# Shaping an antibody against a LAGLIDADG homing endonuclease domain

A tryptophan, the only one in the target sequence, lay at the end of a helix, among phenylalanines, an isoleucine and several lysines. It marked the binding site on a LAGLIDADG homing endonuclease domain-containing protein from the bacterial candidate phyla. The binder was an antibody Fv.

Target: MQNKKQLKQSGSQLRHSTRKARGRTIPIVLSADYIVGLTDGEGSFSVYLNPPNKKYGSIHYRVQCRYYIKMREDNLPLLKKVQKFWGCGKNYFQKEYRKNQRDNYRFEIFNYQQLKDIVVPFFQKHPLESKRIKDFELFCKILNLALKKAHHTKSGLQKIKRLKEKMHN

Starting design: VH: EVQLVESGGGLMRPGGSLKLSCAASGFTISEYMMSWVRQTPEKRLEWVAYIGPPPEFIYYADTEKGRFTISRDNAKNTLYLQLSSLKIEDTAMYYCVRNGDEYFHMDYWGQGTSVTVSS VL: DIKMTQSPSSMYASLGERVTFTCKASQDIDDDLSWFQQRPGKSPKTLIYRASNLHDGVPSRFSGSGSGQDYSLTISSLEYEDMGVYFCLQNFNTKYTFGGGTKLELK

Computed backbone of the complex, before any changes:
Amino acid sequence: MQNKKQLKQSGSQLRHSTRKARGRTIPIVLSADYIVGLTDGEGSFSVYLNPPNKKYGSIHYRVQCRYYIKMREDNLPLLKKVQKFWGCGKNYFQKEYRKNQRDNYRFEIFNYQQLKDIVVPFFQKHPLESKRIKDFELFCKILNLALKKAHHTKSGLQKIKRLKEKMHN
Amino acid sequence: EVQLVESGGGLMRPGGSLKLSCAASGFTISEYMMSWVRQTPEKRLEWVAYIGPPPEFIYYADTEKGRFTISRDNAKNTLYLQLSSLKIEDTAMYYCVRNGDEYFHMDYWGQGTSVTVSS
Amino acid sequence: DIKMTQSPSSMYASLGERVTFTCKASQDIDDDLSWFQQRPGKSPKTLIYRASNLHDGVPSRFSGSGSGQDYSLTISSLEYEDMGVYFCLQNFNTKYTFGGGTKLELK
């Protein structure tokens, strides 16, 4: 319903918290270990394949690679700290229409360059511990192929499809 | 009030080195992404580098990689740009910029410090 | 790299006139577009961020619009103090890039 009010409050609250310090304070920046743990528990590396537009202006499949953390709406302050940690990405409100489900926020990074330059190197240096490491490895392979525009050929697209079929999400 | 005051510019010969400083006030520098942007004599704006809050992800423009080093001293609330192996093409006004909290857009600019490289 | 195109390099307008600046990105930048004003002899000043959000202290005669690859900045009624150069910037990619600027000159 009124996610605009929540966004305003959360935005104001976050800025206020980061400026509350007097004397020596502990920075309000999450640790690398915290981000690994949060991603192992709540994160996702996802790939979506979208066919070309039926209007004859588009002839290539589009490959969407996404790193995201989805949490109930009351966790927006934590997701804003996640956003500050990465120095990129955005928090999206996600209205839940299913019965007995709460509304969510999703922190998401989907820009190829940010994924290649920031997210992938981070998790290569700070490996995930859960079964998500397999999805991360497949995600990286697909991202590299997409950056080289491999999906613009039939054989390259088939290679990406085979890799995606191995992912659990 | 957010203020950014750059210093350390000057006239240099090619091959020289120079360290630019940016004194920040009205906010804690370690809590923000900070950028350097330069303006050429032709008045074009070029992003040079940024440094994020801890763990301090650092990125450089391709033409400056390997020659420039961005850093900060949180105790002095000061951002730095070390310029090395200066070229005539590095002649510009250098601006210190704070990036915004939520969207990392450039929200506050300093007054600039001038770097001139000539033989 | 994402190329940001502003044209023309100069435009002329009279006081009170509605003025529109355009900026085109070489790809979709998901509204990660800012506008800056640089008055003669001054540093740049942020006017608009995220395509349409007015930065604090910026007069309401300024507005931003657009999406995808095509963005505009509008001054609803030109004032004398609005003379200067207007730049756009994308911060969608890791490497930020500026447009070449449009100089606003008074007739």

Every structure and binding outcome here was computed, and none was measured. H: and L: mark the binder's heavy and light chains, and residues without a prefix belong to the target. Numbering runs sequentially along each chain and follows no antibody scheme.

In the starting model, CDR-H2 lay against the hydrophobic patch of F85, W86, I118 and F122. CDR-H3 met the stretch from K80 to C88, while the light chain reached K90, F110, N111, Q114 and D117. Each trial was compared with the baseline, the best design up to that point.

## 1. H:Y32R/H:F104A

As a result of H:Y32R/H:F104A, predicted affinity fell sharply, and the baseline was kept. H:Y32 in CDR-H1 had made no steady target contact, whereas H:F104 in CDR-H3 had rested on Q83, G87 and C88. The variant could not be placed reliably on the target. Glycine leaves backbone exposed for a flat ring to cover, so shrinking that ring to a methyl group was a plausible cause, although the arginine may also have contributed.

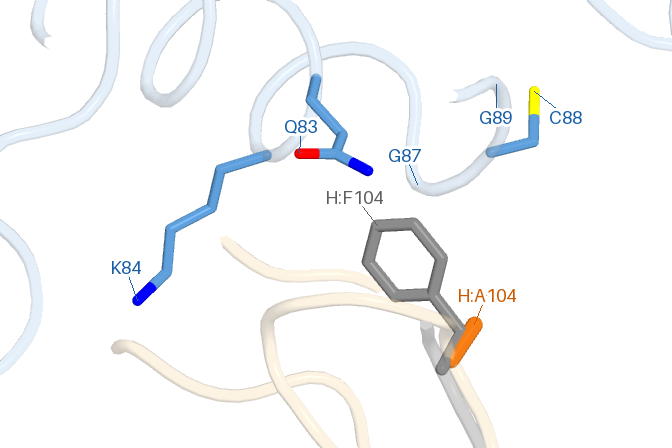
H:F104A, overlaid on the baseline pose near Q83, K84, G87, C88 and G89, with the old side chain gray, the new one orange and target residues blue. In every panel, a dashed line is a polar contact in that particular model; the text follows the consensus of the predictions, so the two can differ.

## 2. H:E56F/H:E102D

For predicted binding, H:E56F/H:E102D was highly beneficial, and it became the baseline. In CDR-H2, a glutamate with no steady contact gave way to a phenylalanine that packed against F85 and F122. In CDR-H3, the shorter H:D102 kept the backbone hydrogen bond to Q83 but gave up the salt bridge to K80.

The pose shifted: H:P54 replaced H:P55 against F85, H:P53 reached V29, and H:F104 reached K84. Burying a ring among target aromatics seemed the likelier source of the gain, but this trial could not separate the substitutions.

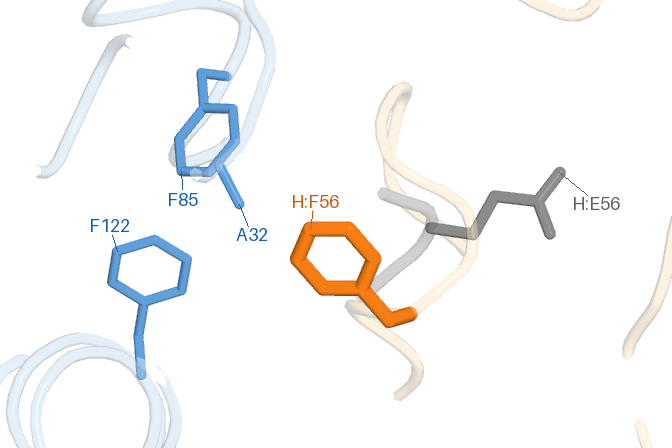
H:E56F, shown with A32, F85 and F122.

## 3. H:F57H/H:Y59M

In this model, H:F57H/H:Y59M appeared to leave the binder far worse at binding, and it was dropped. Both positions lay in CDR-H2. H:F57 had touched F85, W86 and I118, but the smaller, more polar histidine reached only I118. Methionine stayed against D117 while losing the tyrosine's contact with I118 and its hydrogen bond to the D117 backbone.

As the binder moved, H:P55 returned to F85, H:P54 left it, and H:F56 lost both F85 and F122. These losses suggested that the loop's aromatic residues supported one another.

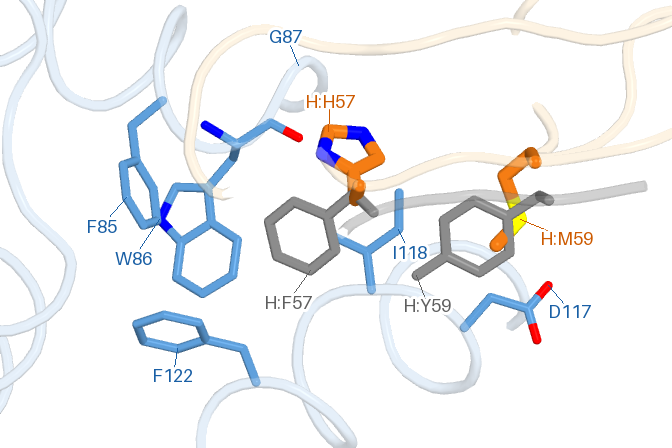
H:F57H/H:Y59M, shown with F85, W86, G87, D117, I118 and F122.

## 4. L:R50E

The L:R50E change seemed to hurt predicted binding and was not kept. In CDR-L2, the arginine had packed against K90 despite their like charges, and glutamate replaced that contact with a salt bridge. Charge pairing alone therefore did not explain the result. Perhaps the arginine's packing mattered more, or another carboxylate was unwelcome where L:D30 and L:D32 already served K90.

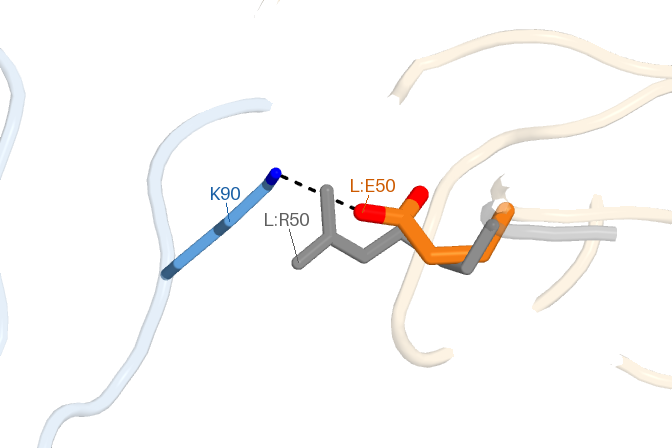
L:R50E, shown with K90.

## 5. H:F56Y

With H:F56Y, computed affinity dropped steeply, so phenylalanine stayed. This CDR-H2 ring had nestled against F85 and F122, whereas tyrosine held no steady contact at all. The added hydroxyl probably lacked room or a hydrogen-bonding partner there. Together with the original glutamate's lack of contact, this pointed to a preference for a wholly nonpolar side chain.

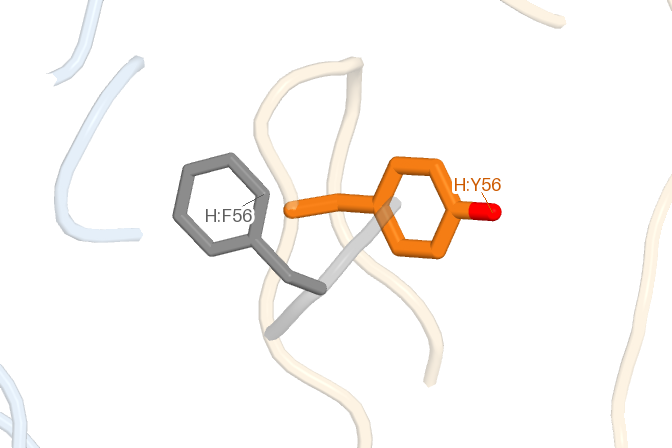
H:F56Y, with the old binder overlaid on the new pose and no target residue near enough to draw.

## 6. H:Y59H/L:N91H

For modelled binding, H:Y59H/L:N91H was strongly detrimental, and the baseline stood. Position L:91 in CDR-L3 only grazed Q114, before and after. In CDR-H2, H:H59 still touched D117 but lost the hydrogen bond to its backbone and the packing on I118. The pose moved, separating H:P53 from V29 and H:F104 from K84.

Methionine had lost the same contacts at H:59, suggesting that tyrosine's reach and hydroxyl suited this spot. Neither replacement was tested alone, however.

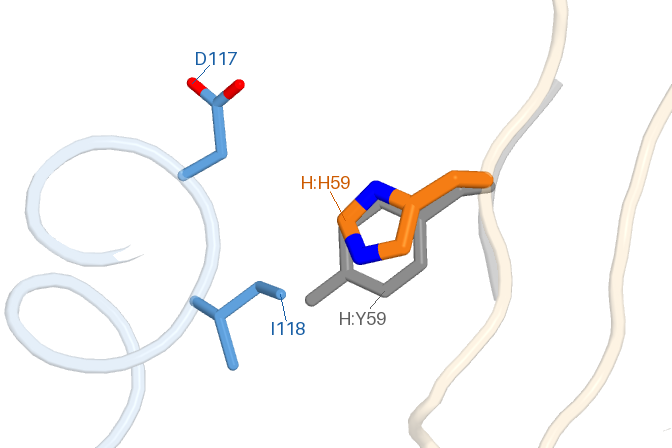
H:Y59H, shown with D117 and I118.

## 7. L:T94K

In the prediction, L:T94K appeared to make the antibody a much poorer binder, and it was discarded. The CDR-L3 threonine had packed against D117 and hydrogen-bonded to it. Lysine might have paired with that aspartate, yet no dependable pose emerged. Its long side chain may simply not have fitted where the compact threonine did.

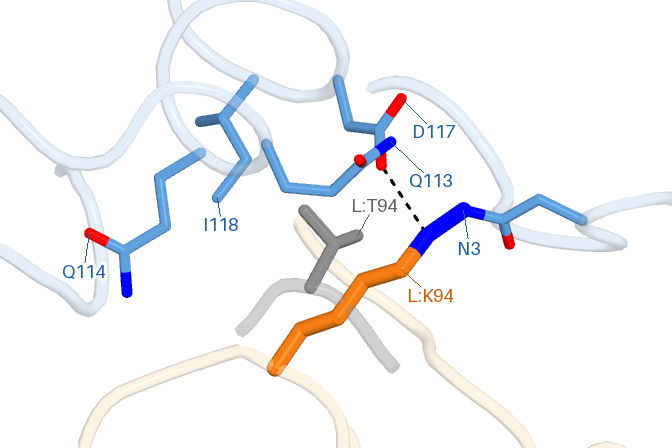
L:T94K, shown with N3, Q113, Q114, D117 and I118.

## 8. H:P55D

The H:P55D change seemed to help predicted binding, and it was carried into the baseline. Neither the proline nor the aspartate made steady target contact from this CDR-H2 position, and elsewhere L:D30 lost its packing on F110. The contacts did not account for the gain. Removing proline may have relaxed the loop, or a negative charge may have suited the lysine-rich target.

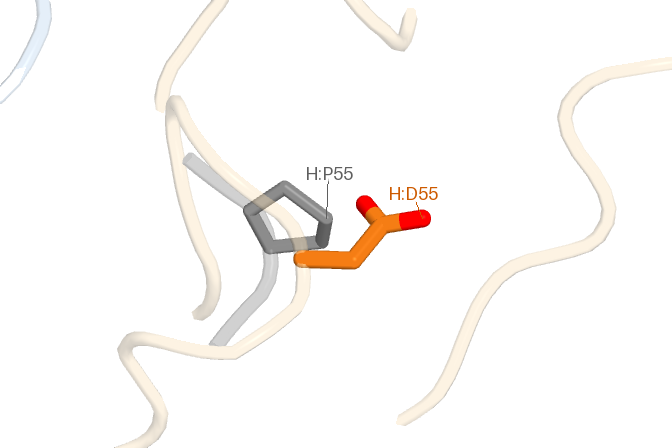
H:P55D, with no target residue near enough to draw.

## 9. L:F92D

After L:F92D, predicted affinity held roughly level, and the baseline was unchanged. The CDR-L3 phenylalanine had packed on N111 and made a backbone hydrogen bond to Q114. Aspartate lost the packing but made backbone hydrogen bonds to both residues. In the shifted pose, L:T94 gained a hydrogen bond to the Q113 backbone, while L:N93 lost its bond to N111. The ring seemed dispensable at this polar edge, perhaps because backbone bonding did much of the work.

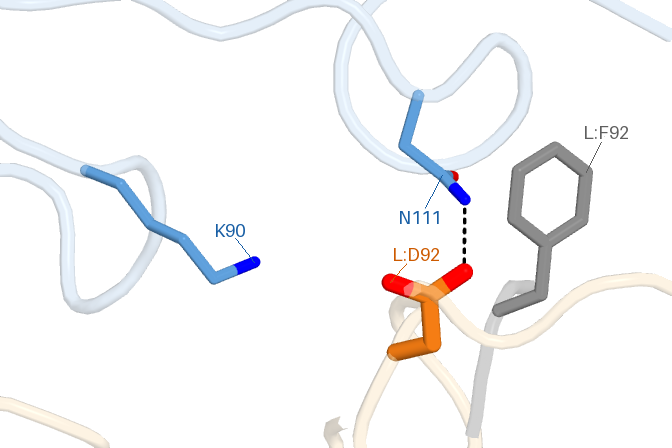
L:F92D, shown with K90 and N111.

## 10. H:D101Q

For computed binding, H:D101Q was detrimental, so aspartate was retained. It had formed a salt bridge from CDR-H3 to K84, whereas the neutral glutamine only brushed that lysine and the pose shifted. The negative charge probably helped hold the loop against the helix, though glutamine's extra length could also have mattered.

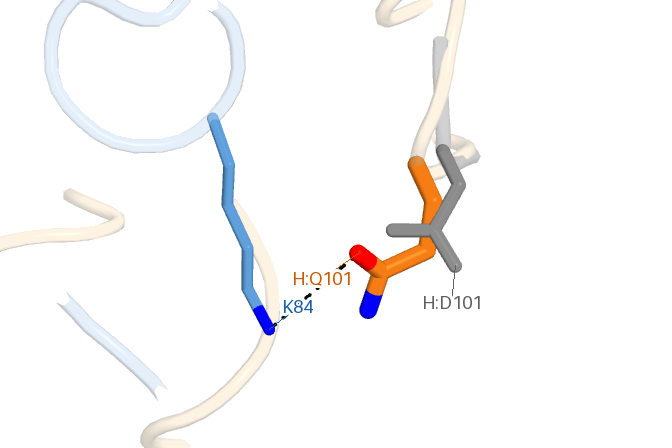
H:D101Q beside K84, with the old binder overlaid on the new pose.

## 11. H:F104V/L:T94I

In this model, H:F104V/L:T94I appeared to leave the binder much less able to bind, and it was set aside. H:F104 had covered Q83, K84, G87 and C88, and L:T94 had rested on D117. The variant had no trustworthy pose. Valine, like alanine, lacked the ring's breadth, while isoleucine brought extra nonpolar bulk toward a charged residue. Either could have been responsible.

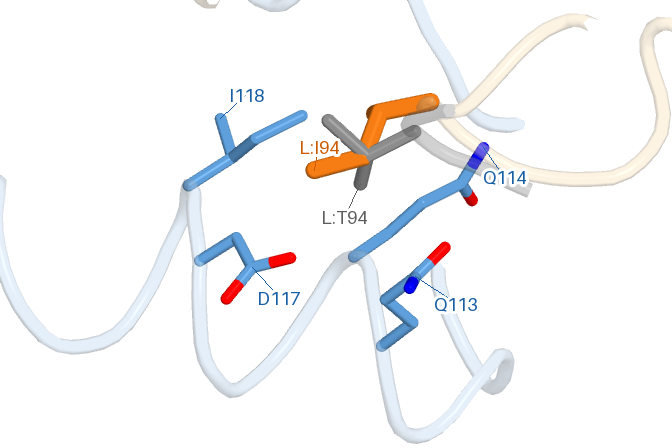
L:T94I, overlaid on the baseline pose near Q113, Q114, D117 and I118.

## 12. H:Y32L/L:T94L

The H:Y32L/L:T94L change seemed to hurt predicted binding badly and was not adopted. H:Y32 had made only glancing contact with K84, while L:T94 had packed on D117. Again the binder could not be positioned with confidence. Lysine, isoleucine and leucine at L:94 were all larger than threonine and lacked its hydroxyl, consistent with a need for a small polar residue. Only lysine was tested alone, and losing H:Y32 might also have disturbed CDR-H1.

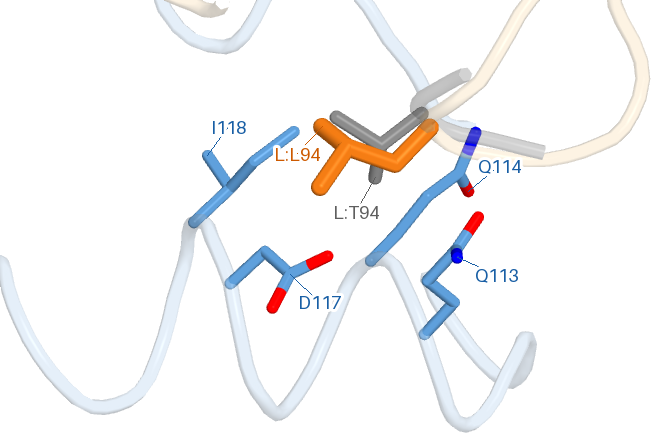
L:T94L, overlaid on the baseline pose near Q113, Q114, D117 and I118.

## 13. H:S30A

Following H:S30A, expected affinity stayed about the same, and the baseline kept its serine. Both side chains merely skimmed V29 from CDR-H1, so the hydroxyl apparently contributed little.

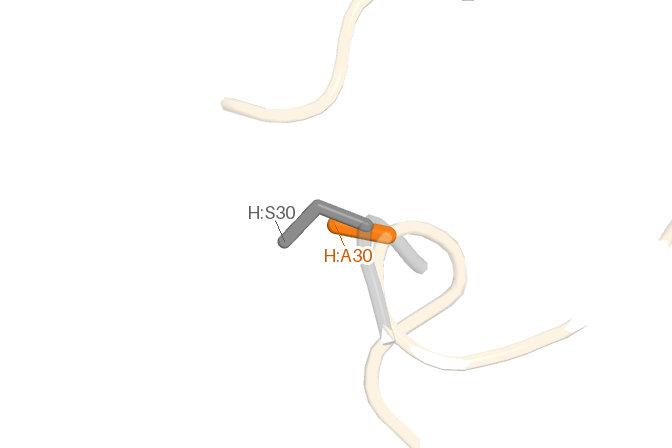
H:S30A, with no target residue near enough to draw.

## 14. H:P54Y/H:Y103I

For predicted binding, H:P54Y/H:Y103I was severely detrimental, and the baseline remained. In CDR-H2, proline had packed on V29 and F85, while tyrosine kept V29 but traded F85 for L14. In CDR-H3, H:Y103 had made no steady contact, but isoleucine settled on Q83, G87 and C88.

The pose changed: H:F104 reached K90, H:F57 reached G87, and H:E31 moved from I28 to V29. H:M33 lost G87 and H:P53 lost K84. The new contacts apparently could not compensate for the disturbed fit, and neither substitution could be singled out.

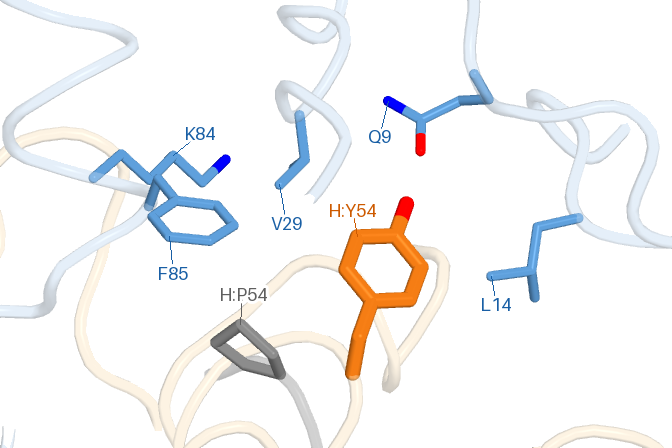
H:P54Y, shown with Q9, L14, V29, K84 and F85.

## What the target favored

The best design overall carried H:P55D/H:E56F/H:E102D. It was predicted to bind far better than the start, with a confidently modelled interface.

Final design: VH: EVQLVESGGGLMRPGGSLKLSCAASGFTISEYMMSWVRQTPEKRLEWVAYIGPPDFFIYYADTEKGRFTISRDNAKNTLYLQLSSLKIEDTAMYYCVRNGDDYFHMDYWGQGTSVTVSS VL: DIKMTQSPSSMYASLGERVTFTCKASQDIDDDLSWFQQRPGKSPKTLIYRASNLHDGVPSRFSGSGSGQDYSLTISSLEYEDMGVYFCLQNFNTKYTFGGGTKLELK

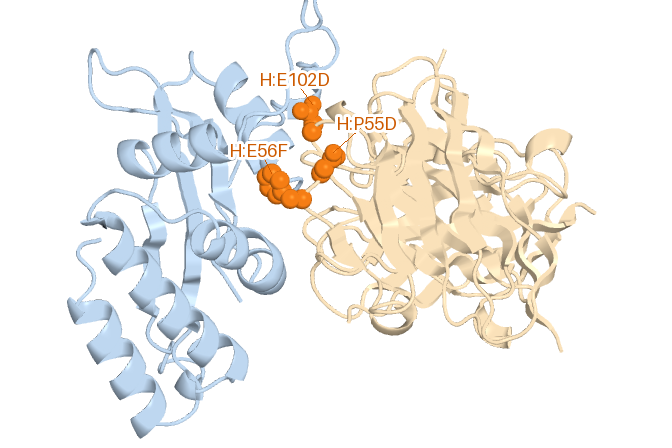
The final complex, with the target pale blue, the binder pale orange and the side chains that differ from the start as orange spheres.

The predictions favored nonpolar rings on the hydrophobic patch: H:F56 against F85 and F122, and H:F57 against F85, W86 and I118. They also favored compact H:P54 by V29 and F85, tyrosine at H:59 for D117 and I118, and the broad H:F104 over Q83, K84, G87 and C88. Apart from H:F56Y, the evidence for these positions came from paired substitutions.

Around that core, the models preferred a negative charge at H:101 for K84, threonine at L:94 beside D117, and aspartate over proline at H:55. The untested L:D30 and L:D32 paired with K90, while L:F92D and H:S30A made little difference.

The predictions argued against adding polarity to the aromatic core, shrinking H:F104 or enlarging L:T94. They also warned against choosing by charge alone, since glutamate at L:50 gained a salt bridge and still fared worse than arginine.